# Reviewing a minibinder against a bacterial NTF2 family protein

The target is a bacterial nuclear transport factor 2 (NTF2) family protein.

Target sequence: MKIQNLNVNQLSADVYRNYLSYLKAMDEKDIETYGKFLADDVEMWFNNEQFGIGKETILKGLGEYWQSFVSIEHDLTNIYGTDKNYVLEALNHYKRHDGRDATVKAVAFTDLNYNGKVKSVRLYMDMAPIFK

Starting binder: SEAVRELREFKRAFARRLRENPEEATVDAQAVLFGFGMLVMAVTAFSRTPDASDDAREWLRREAERFLAKARKIGALSEGELERLRRLFDEALR

The two are predicted to dock like this:
């Protein structure tokens, strides 16, 4: 995770620190720690597709998906919104098992529930650079 | 491509089947749907990428085979469905 390029942060200090810990768990592929941020009824979307409902299903799918690449690094550019509903603009730096590196711009919308757990994630990404 | 459109339609139909048949919507079946969604999205993006590399094509072929093996092991899709998906992935990645 890289924060040197962060221009805008509209989150409070506490929510920002919690969000950095959430993103760090993703970069480290730490499925157990990542799961602690999720509401039991979390929903996830990627582009135009809903991938699942519920923490157990999502953690199983993500844990397997994360093994398909060597690493991801979230390079944070901007964070807009409120402490409960925010959007990240980032560069995602991928390293694949087949030796390919790719950088793609990603935009991720996050909604927290009343307990501060992640209720919804809606990720948008142009995947074309991954395939060149 | 027609294969990519059929893959997306199959994904939507599978998602609908699990919603309408809760006893089939086990954690394993839903995780298969998650992995399928990710793979179909990747194949779709690949098919729309000018000058996509042969290395990317081969990587996606391996990911498609890994998915099909997992779906077969879990029993989430019939052998007929798995054979149809294999043909569609082969065509989409041609």

Every structure here is a model, and every reported effect on binding comes from computation, not experiment.

## 1. Binder position 59

The first mutant changes W to I at position 59, in helix 3, where tryptophan packs against target R96, D98 and F131. The swap is predicted to be tolerated, but the starting binder remains the working design. Isoleucine only grazes D98, suggesting that the ring's contacts add little in this setting.

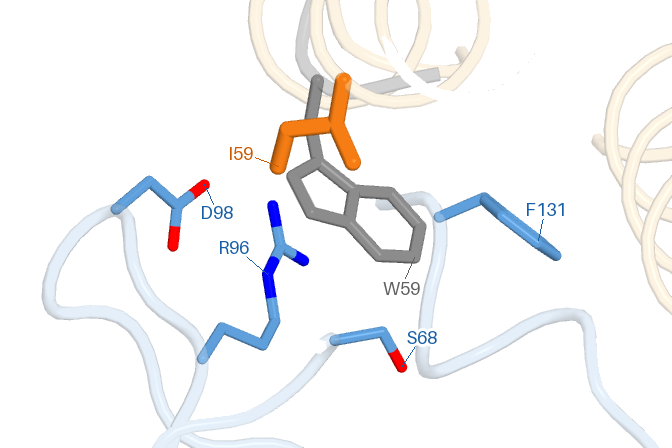
W to I at position 59 near target R96, D98 and F131, with the old side chain gray, the new one orange and target residues blue. Only one of the repeated predictions is pictured each time, with dashes for its possible hydrogen bonds; the text goes by what most predictions agree on, which may be fewer bonds.

## 2. Binder position 11

In helix 1, lysine forms a salt bridge with target E49 and a hydrogen bond to the backbone of target Q50. With K to Q at position 11, predicted affinity is essentially unchanged, and lysine stays. Glutamine just brushes E49, so these polar links seem dispensable.

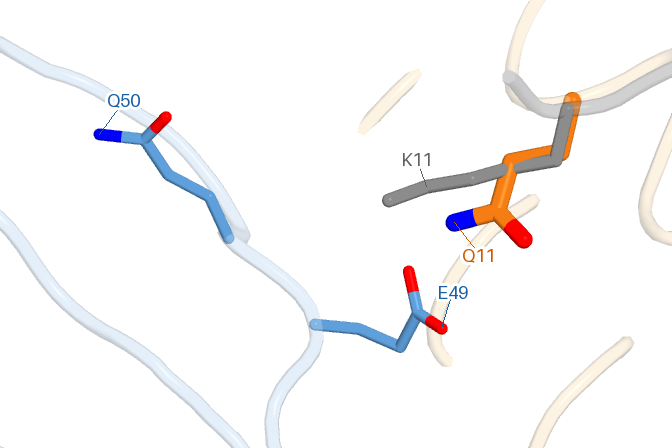
K to Q at position 11, with target E49 and Q50.

## 3. Binder position 60

Swapping L to F at position 60 enlarges a helix 3 side chain that rests on target F131. The mutant ranks far lower and is dropped. It cannot be placed reliably on the target, perhaps because a rigid ring does not fit leucine's space.

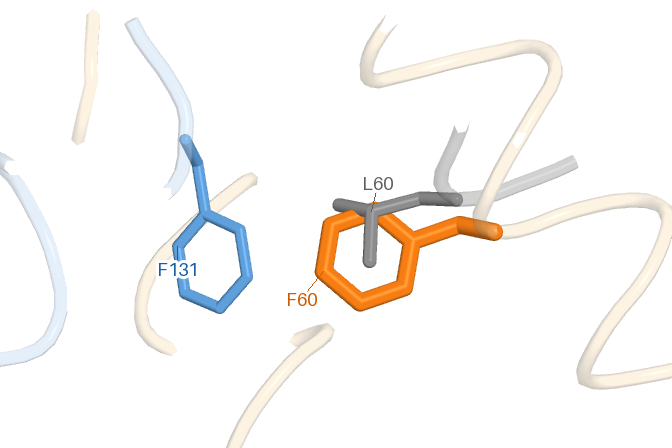
L to F at position 60, beside target F131.

## 4. Binder position 31

This mutant carries A to P at position 31, where alanine in helix 2 lies against target K60. The swap is predicted to be damaging, so alanine stays. The modelled binding mode becomes uncertain; proline lacks a backbone NH and probably distorts the helix.

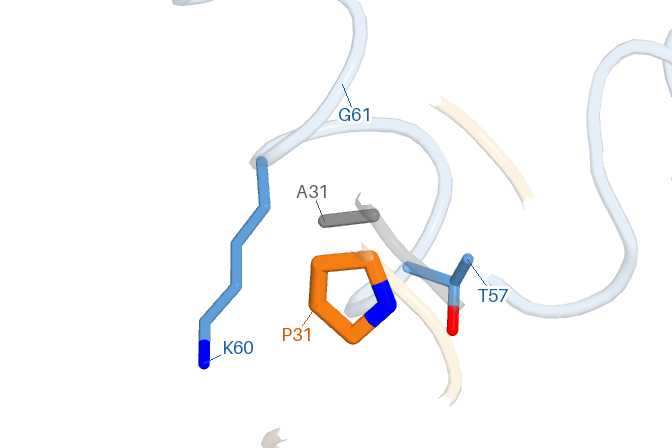
A to P at position 31, with target T57, K60 and G61.

## 5. Binder position 27

The next swap is V to H at position 27, a helix 2 site that packs against target E56. Predicted affinity falls, and valine is retained. Histidine keeps that contact and adds a hydrogen bond to E56, so the contacts do not explain the loss.

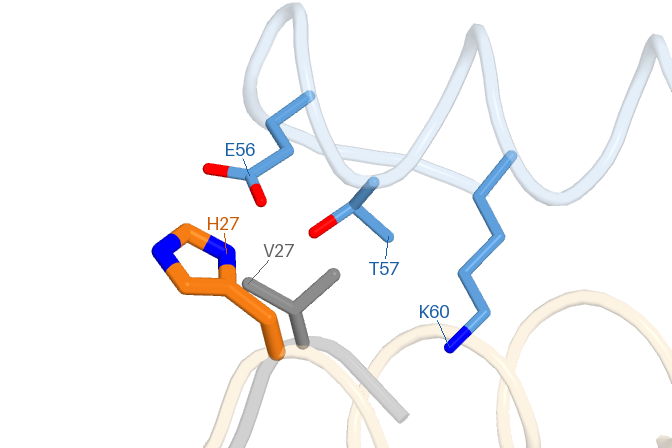
V to H at position 27, with target E56, T57 and K60.

## 6. Binder position 56

Alanine in helix 3 touches target F131, and this mutant changes A to F at position 56. It ranks lower and is set aside. No dependable model of the complex emerges, possibly because this close approach leaves too little room for a ring.

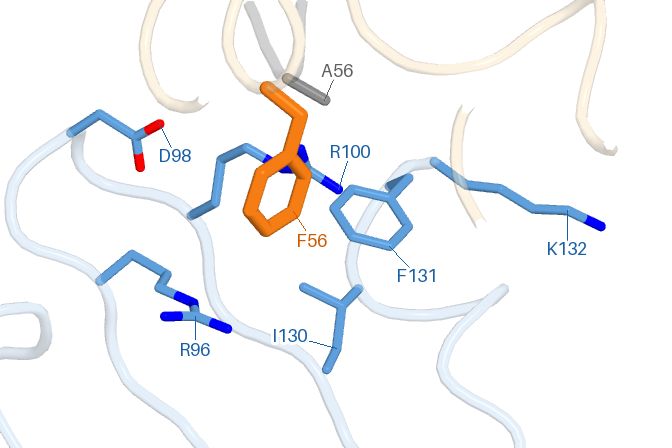
A to F at position 56, overlaid on the earlier design's pose near target R96, I130 and F131.

## 7. Binder position 66

With R to K at position 66, the binder keeps a positive charge at a helix 3 site that only skims target E64. The mutant ranks about level with the working design, which stands. Lysine makes no lasting target contact, but there is probably little to lose here.

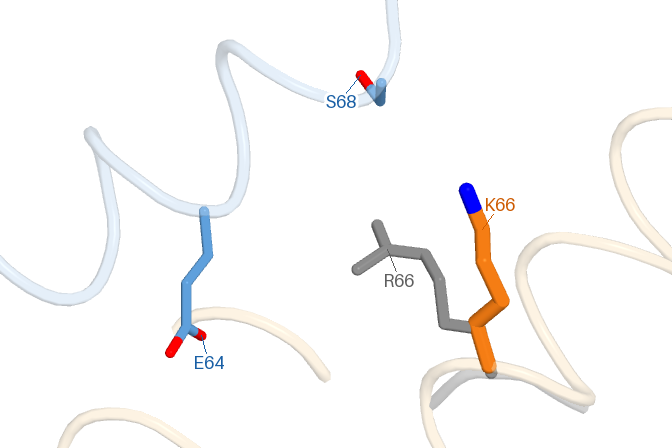
R to K at position 66, with target E64 and S68.

## 8. Binder position 42

Changing A to F at position 42 replaces a helix 2 methyl group that scarcely reaches target M127 and F131. Predicted affinity rises sharply, and this mutant becomes the working design.

The ring packs against target Y65, M127 and F131, apparently filling vacant hydrophobic space. Nearby, binder W59 gains contact with target I130, and binder S53 adds a hydrogen bond to the F131 backbone.

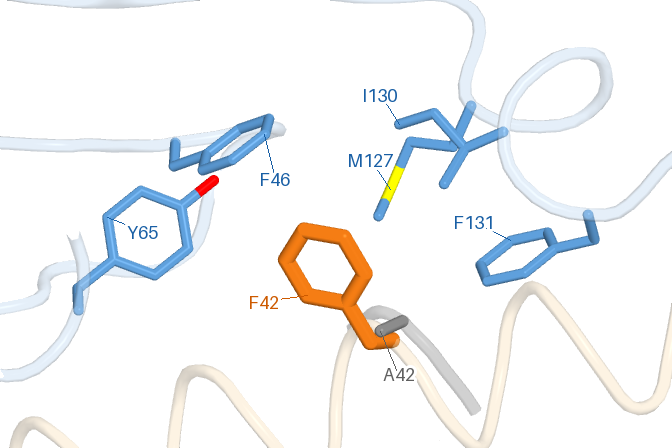
A to F at position 42, among target Y65, M127, I130 and F131.

## 9. Binder position 60

The swap L to K at position 60 puts a charge where leucine meets target F131. It is predicted to destabilize the complex and is not kept. Lysine still touches F131, but its flexible, charged chain likely suits an aromatic neighbor less well than leucine does.

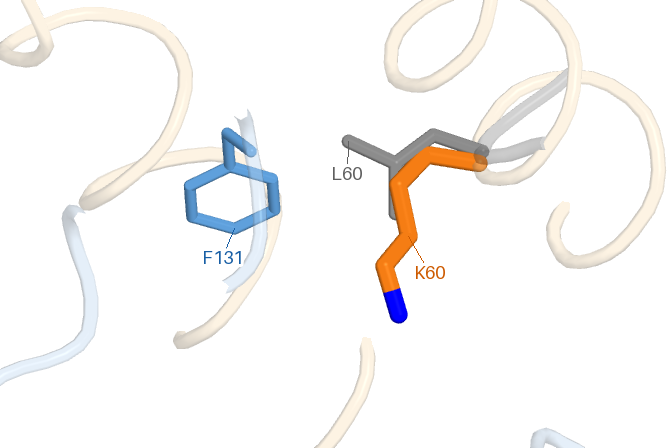
L to K at position 60, beside target F131.

## 10. Binder positions 46 and 56

This mutant combines F to Y at position 46, in helix 2, with A to P at position 56, in helix 3. Both original residues pack against target F131. The pair ranks lower and is discarded.

Both replacements still touch F131, but binder S53 loses a hydrogen bond to its backbone, and binder F34 shifts from target G61 and L62 toward T57. The binder may sit differently, though neither swap can be singled out.

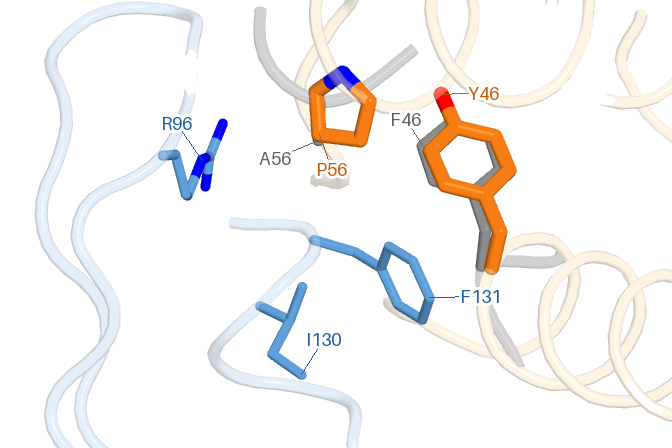
F to Y at position 46 and A to P at position 56, with target I130 and F131.

## 11. Binder position 34

Phenylalanine in helix 2 nestles among target F51, I58, G61 and L62. Swapping F to H at position 34 is predicted to be damaging, so phenylalanine stays.

Histidine lies against target Q50, F51 and G52 and hydrogen-bonds to the Q50 backbone, while binder A31 loses target K60. The new bond apparently cannot repay the lost hydrophobic packing on the target helix.

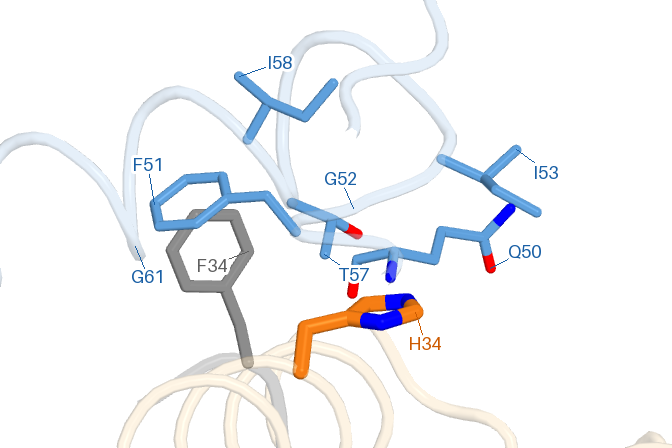
F to H at position 34, with target Q50, F51, G52, I58 and G61.

## 12. Binder position 41

Here the swap is M to Q at position 41, where methionine in helix 2 contacts target F46, F51 and M127. It is predicted to be advantageous and joins the working design.

Glutamine still packs against target F46 and hydrogen-bonds to its backbone and to target E49. Binder F42 and W59 also gain contact with target F69. An amide of similar length to methionine probably serves the polar groups at this strand edge better.

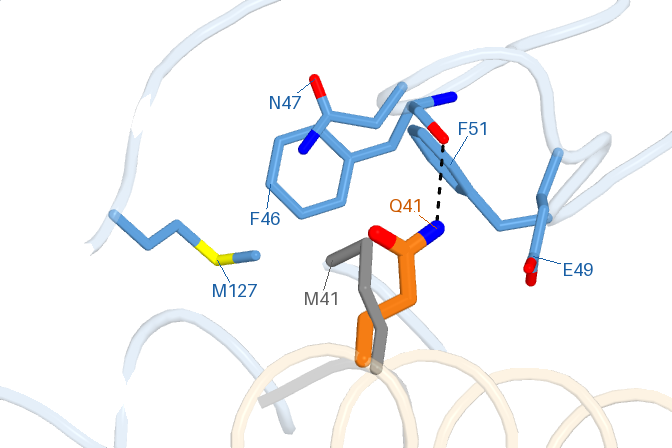
M to Q at position 41, with target F46, E49, F51 and M127.

## 13. Binder positions 59 and 60

Helix 3 receives W to F at position 59 and L to G at position 60. Tryptophan now hydrogen-bonds to the target S68 backbone and packs against target F69, R96, I130 and F131; leucine touches F131. Predicted affinity falls steeply, and both swaps are rejected.

Binder F59 hardly reaches S68, G60 has no steady partner, and binder F42 loses target Y65, F69 and M127. The hydrophobic cluster seems to come apart. Losing leucine is a plausible cause, given the other mutants at 60, but tryptophan may also matter more now.

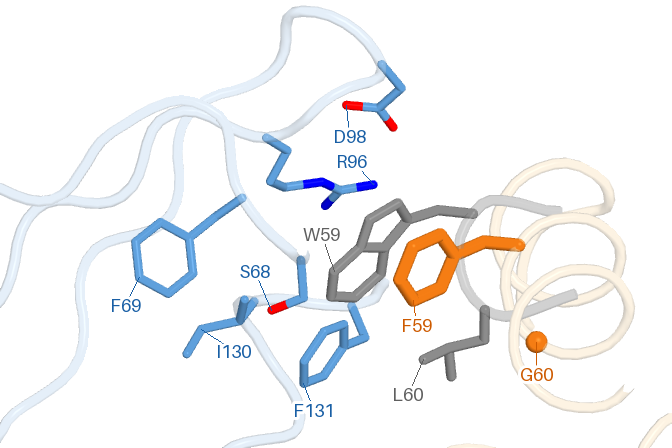
W to F at position 59 and L to G at position 60, with target S68, F69, I130 and F131.

## 14. Binder positions 37 and 55

This mutant pairs G to R at position 37, in helix 2, with D to S at position 55, in helix 3. Glycine has no stable target contact, while aspartate forms a salt bridge with target R100 but sits near the like-charged target D98. Together the swaps are predicted to stabilize the complex, and both enter the working design.

Arginine packs against target E49 and F51, forms a salt bridge with E49 and hydrogen-bonds to the target Q50 backbone. Serine gives up the R100 bridge but removes the charge repulsion and hydrogen-bonds to target R96. Either swap, or both, could account for the gain.

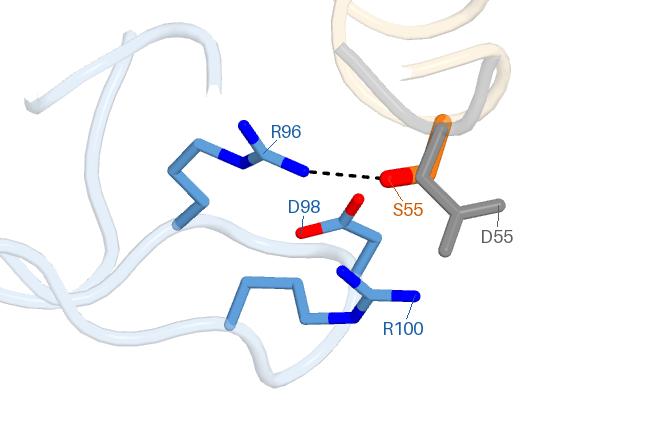
D to S at position 55, with target R96, D98 and R100.

## 15. Binder position 37

Swapping R to W at position 37 replaces the arginine that engages target E49, Q50 and F51. The mutant ranks far lower, and arginine stays.

Tryptophan packs against target F46, E49 and F51 and hydrogen-bonds to E49, but cannot form a salt bridge. Binder Q41 also loses its contacts with target N47 and F51. Lost charge and crowding of this neighbor probably both contribute.

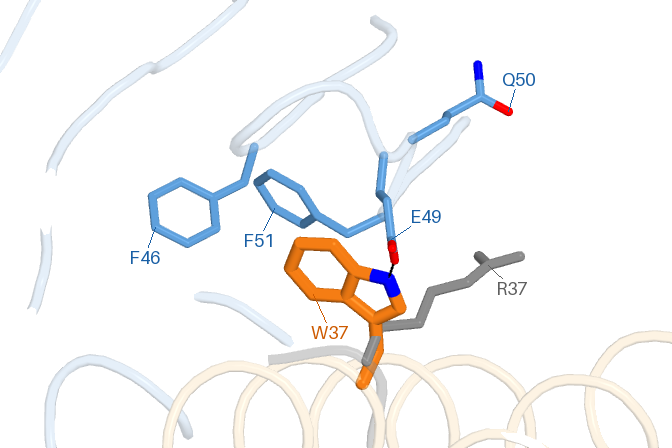
R to W at position 37, with target F46, E49, Q50 and F51.

## 16. Binder positions 38 and 41

Helix 2 takes M to F at position 38 and Q to Y at position 41. Methionine packs against target F46, F51 and Y65; glutamine touches the same two phenylalanines and hydrogen-bonds to target N47 and the F46 backbone. Predicted affinity falls, and the pair is not adopted.

Binder F38 keeps methionine's partners, while Y41 trades glutamine's hydrogen bonds for one to the target M127 backbone. Binder F42, A45 and T49 lose target F69, M127 and A128, respectively. The added bulk may pry the surfaces apart, but the two effects cannot be separated.

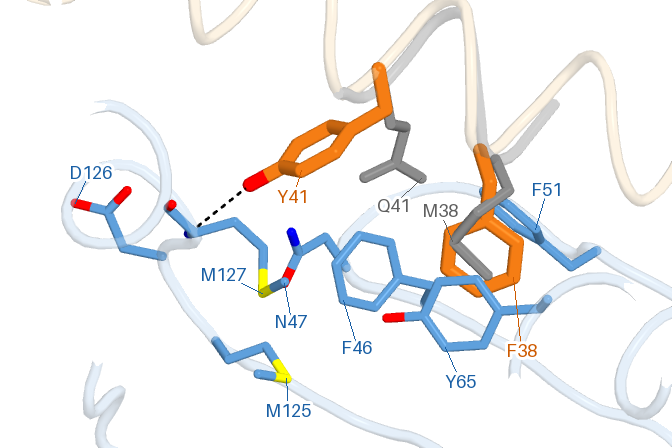
M to F at position 38 and Q to Y at position 41, with target F46, N47, F51, Y65 and M127.

## The final design and what the target wants

The best design is mutant 14, carrying R37, Q41, F42 and S55. It ranks far higher than the starting binder, and its interface is modelled with confidence.

Final binder: SEAVRELREFKRAFARRLRENPEEATVDAQAVLFGFRMLVQFVTAFSRTPDASDSAREWLRREAERFLAKARKIGALSEGELERLRRLFDEALR

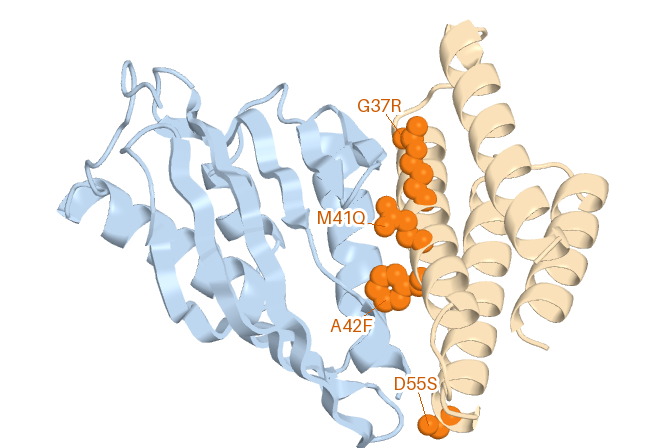
The final complex, with the target pale blue, the binder pale orange and side chains that differ from the start as orange spheres.

The predictions favor a hydrophobic center on binder helix 2. Phenylalanine at 42, the clearest single gain, fills the space by target Y65, M127 and F131, while phenylalanine at 34 covers target F51, I58, G61 and L62. Binder M38 lies between them. Around target F131, the models prefer leucine at binder position 60 and alanine at 56, with W59 best retained once F42 is present.

Along the target strand from F46 to F51, long polar side chains are favored: glutamine at binder position 41 for hydrogen bonds and arginine at 37 to pair with target E49. Serine at binder position 55 appears compatible with target R96 and D98, though it is never tested alone. Binder positions 11 and 66 tolerate the polar swaps tried early on.

The predictions argue against proline at binder position 31, histidine at 27 or 34, charge at 60, and aromatic rings at 37, 56 or 60. Added bulk is favored where hydrophobic space stands empty, and a new hydrogen bond is not enough when it comes at the expense of well-fitted packing.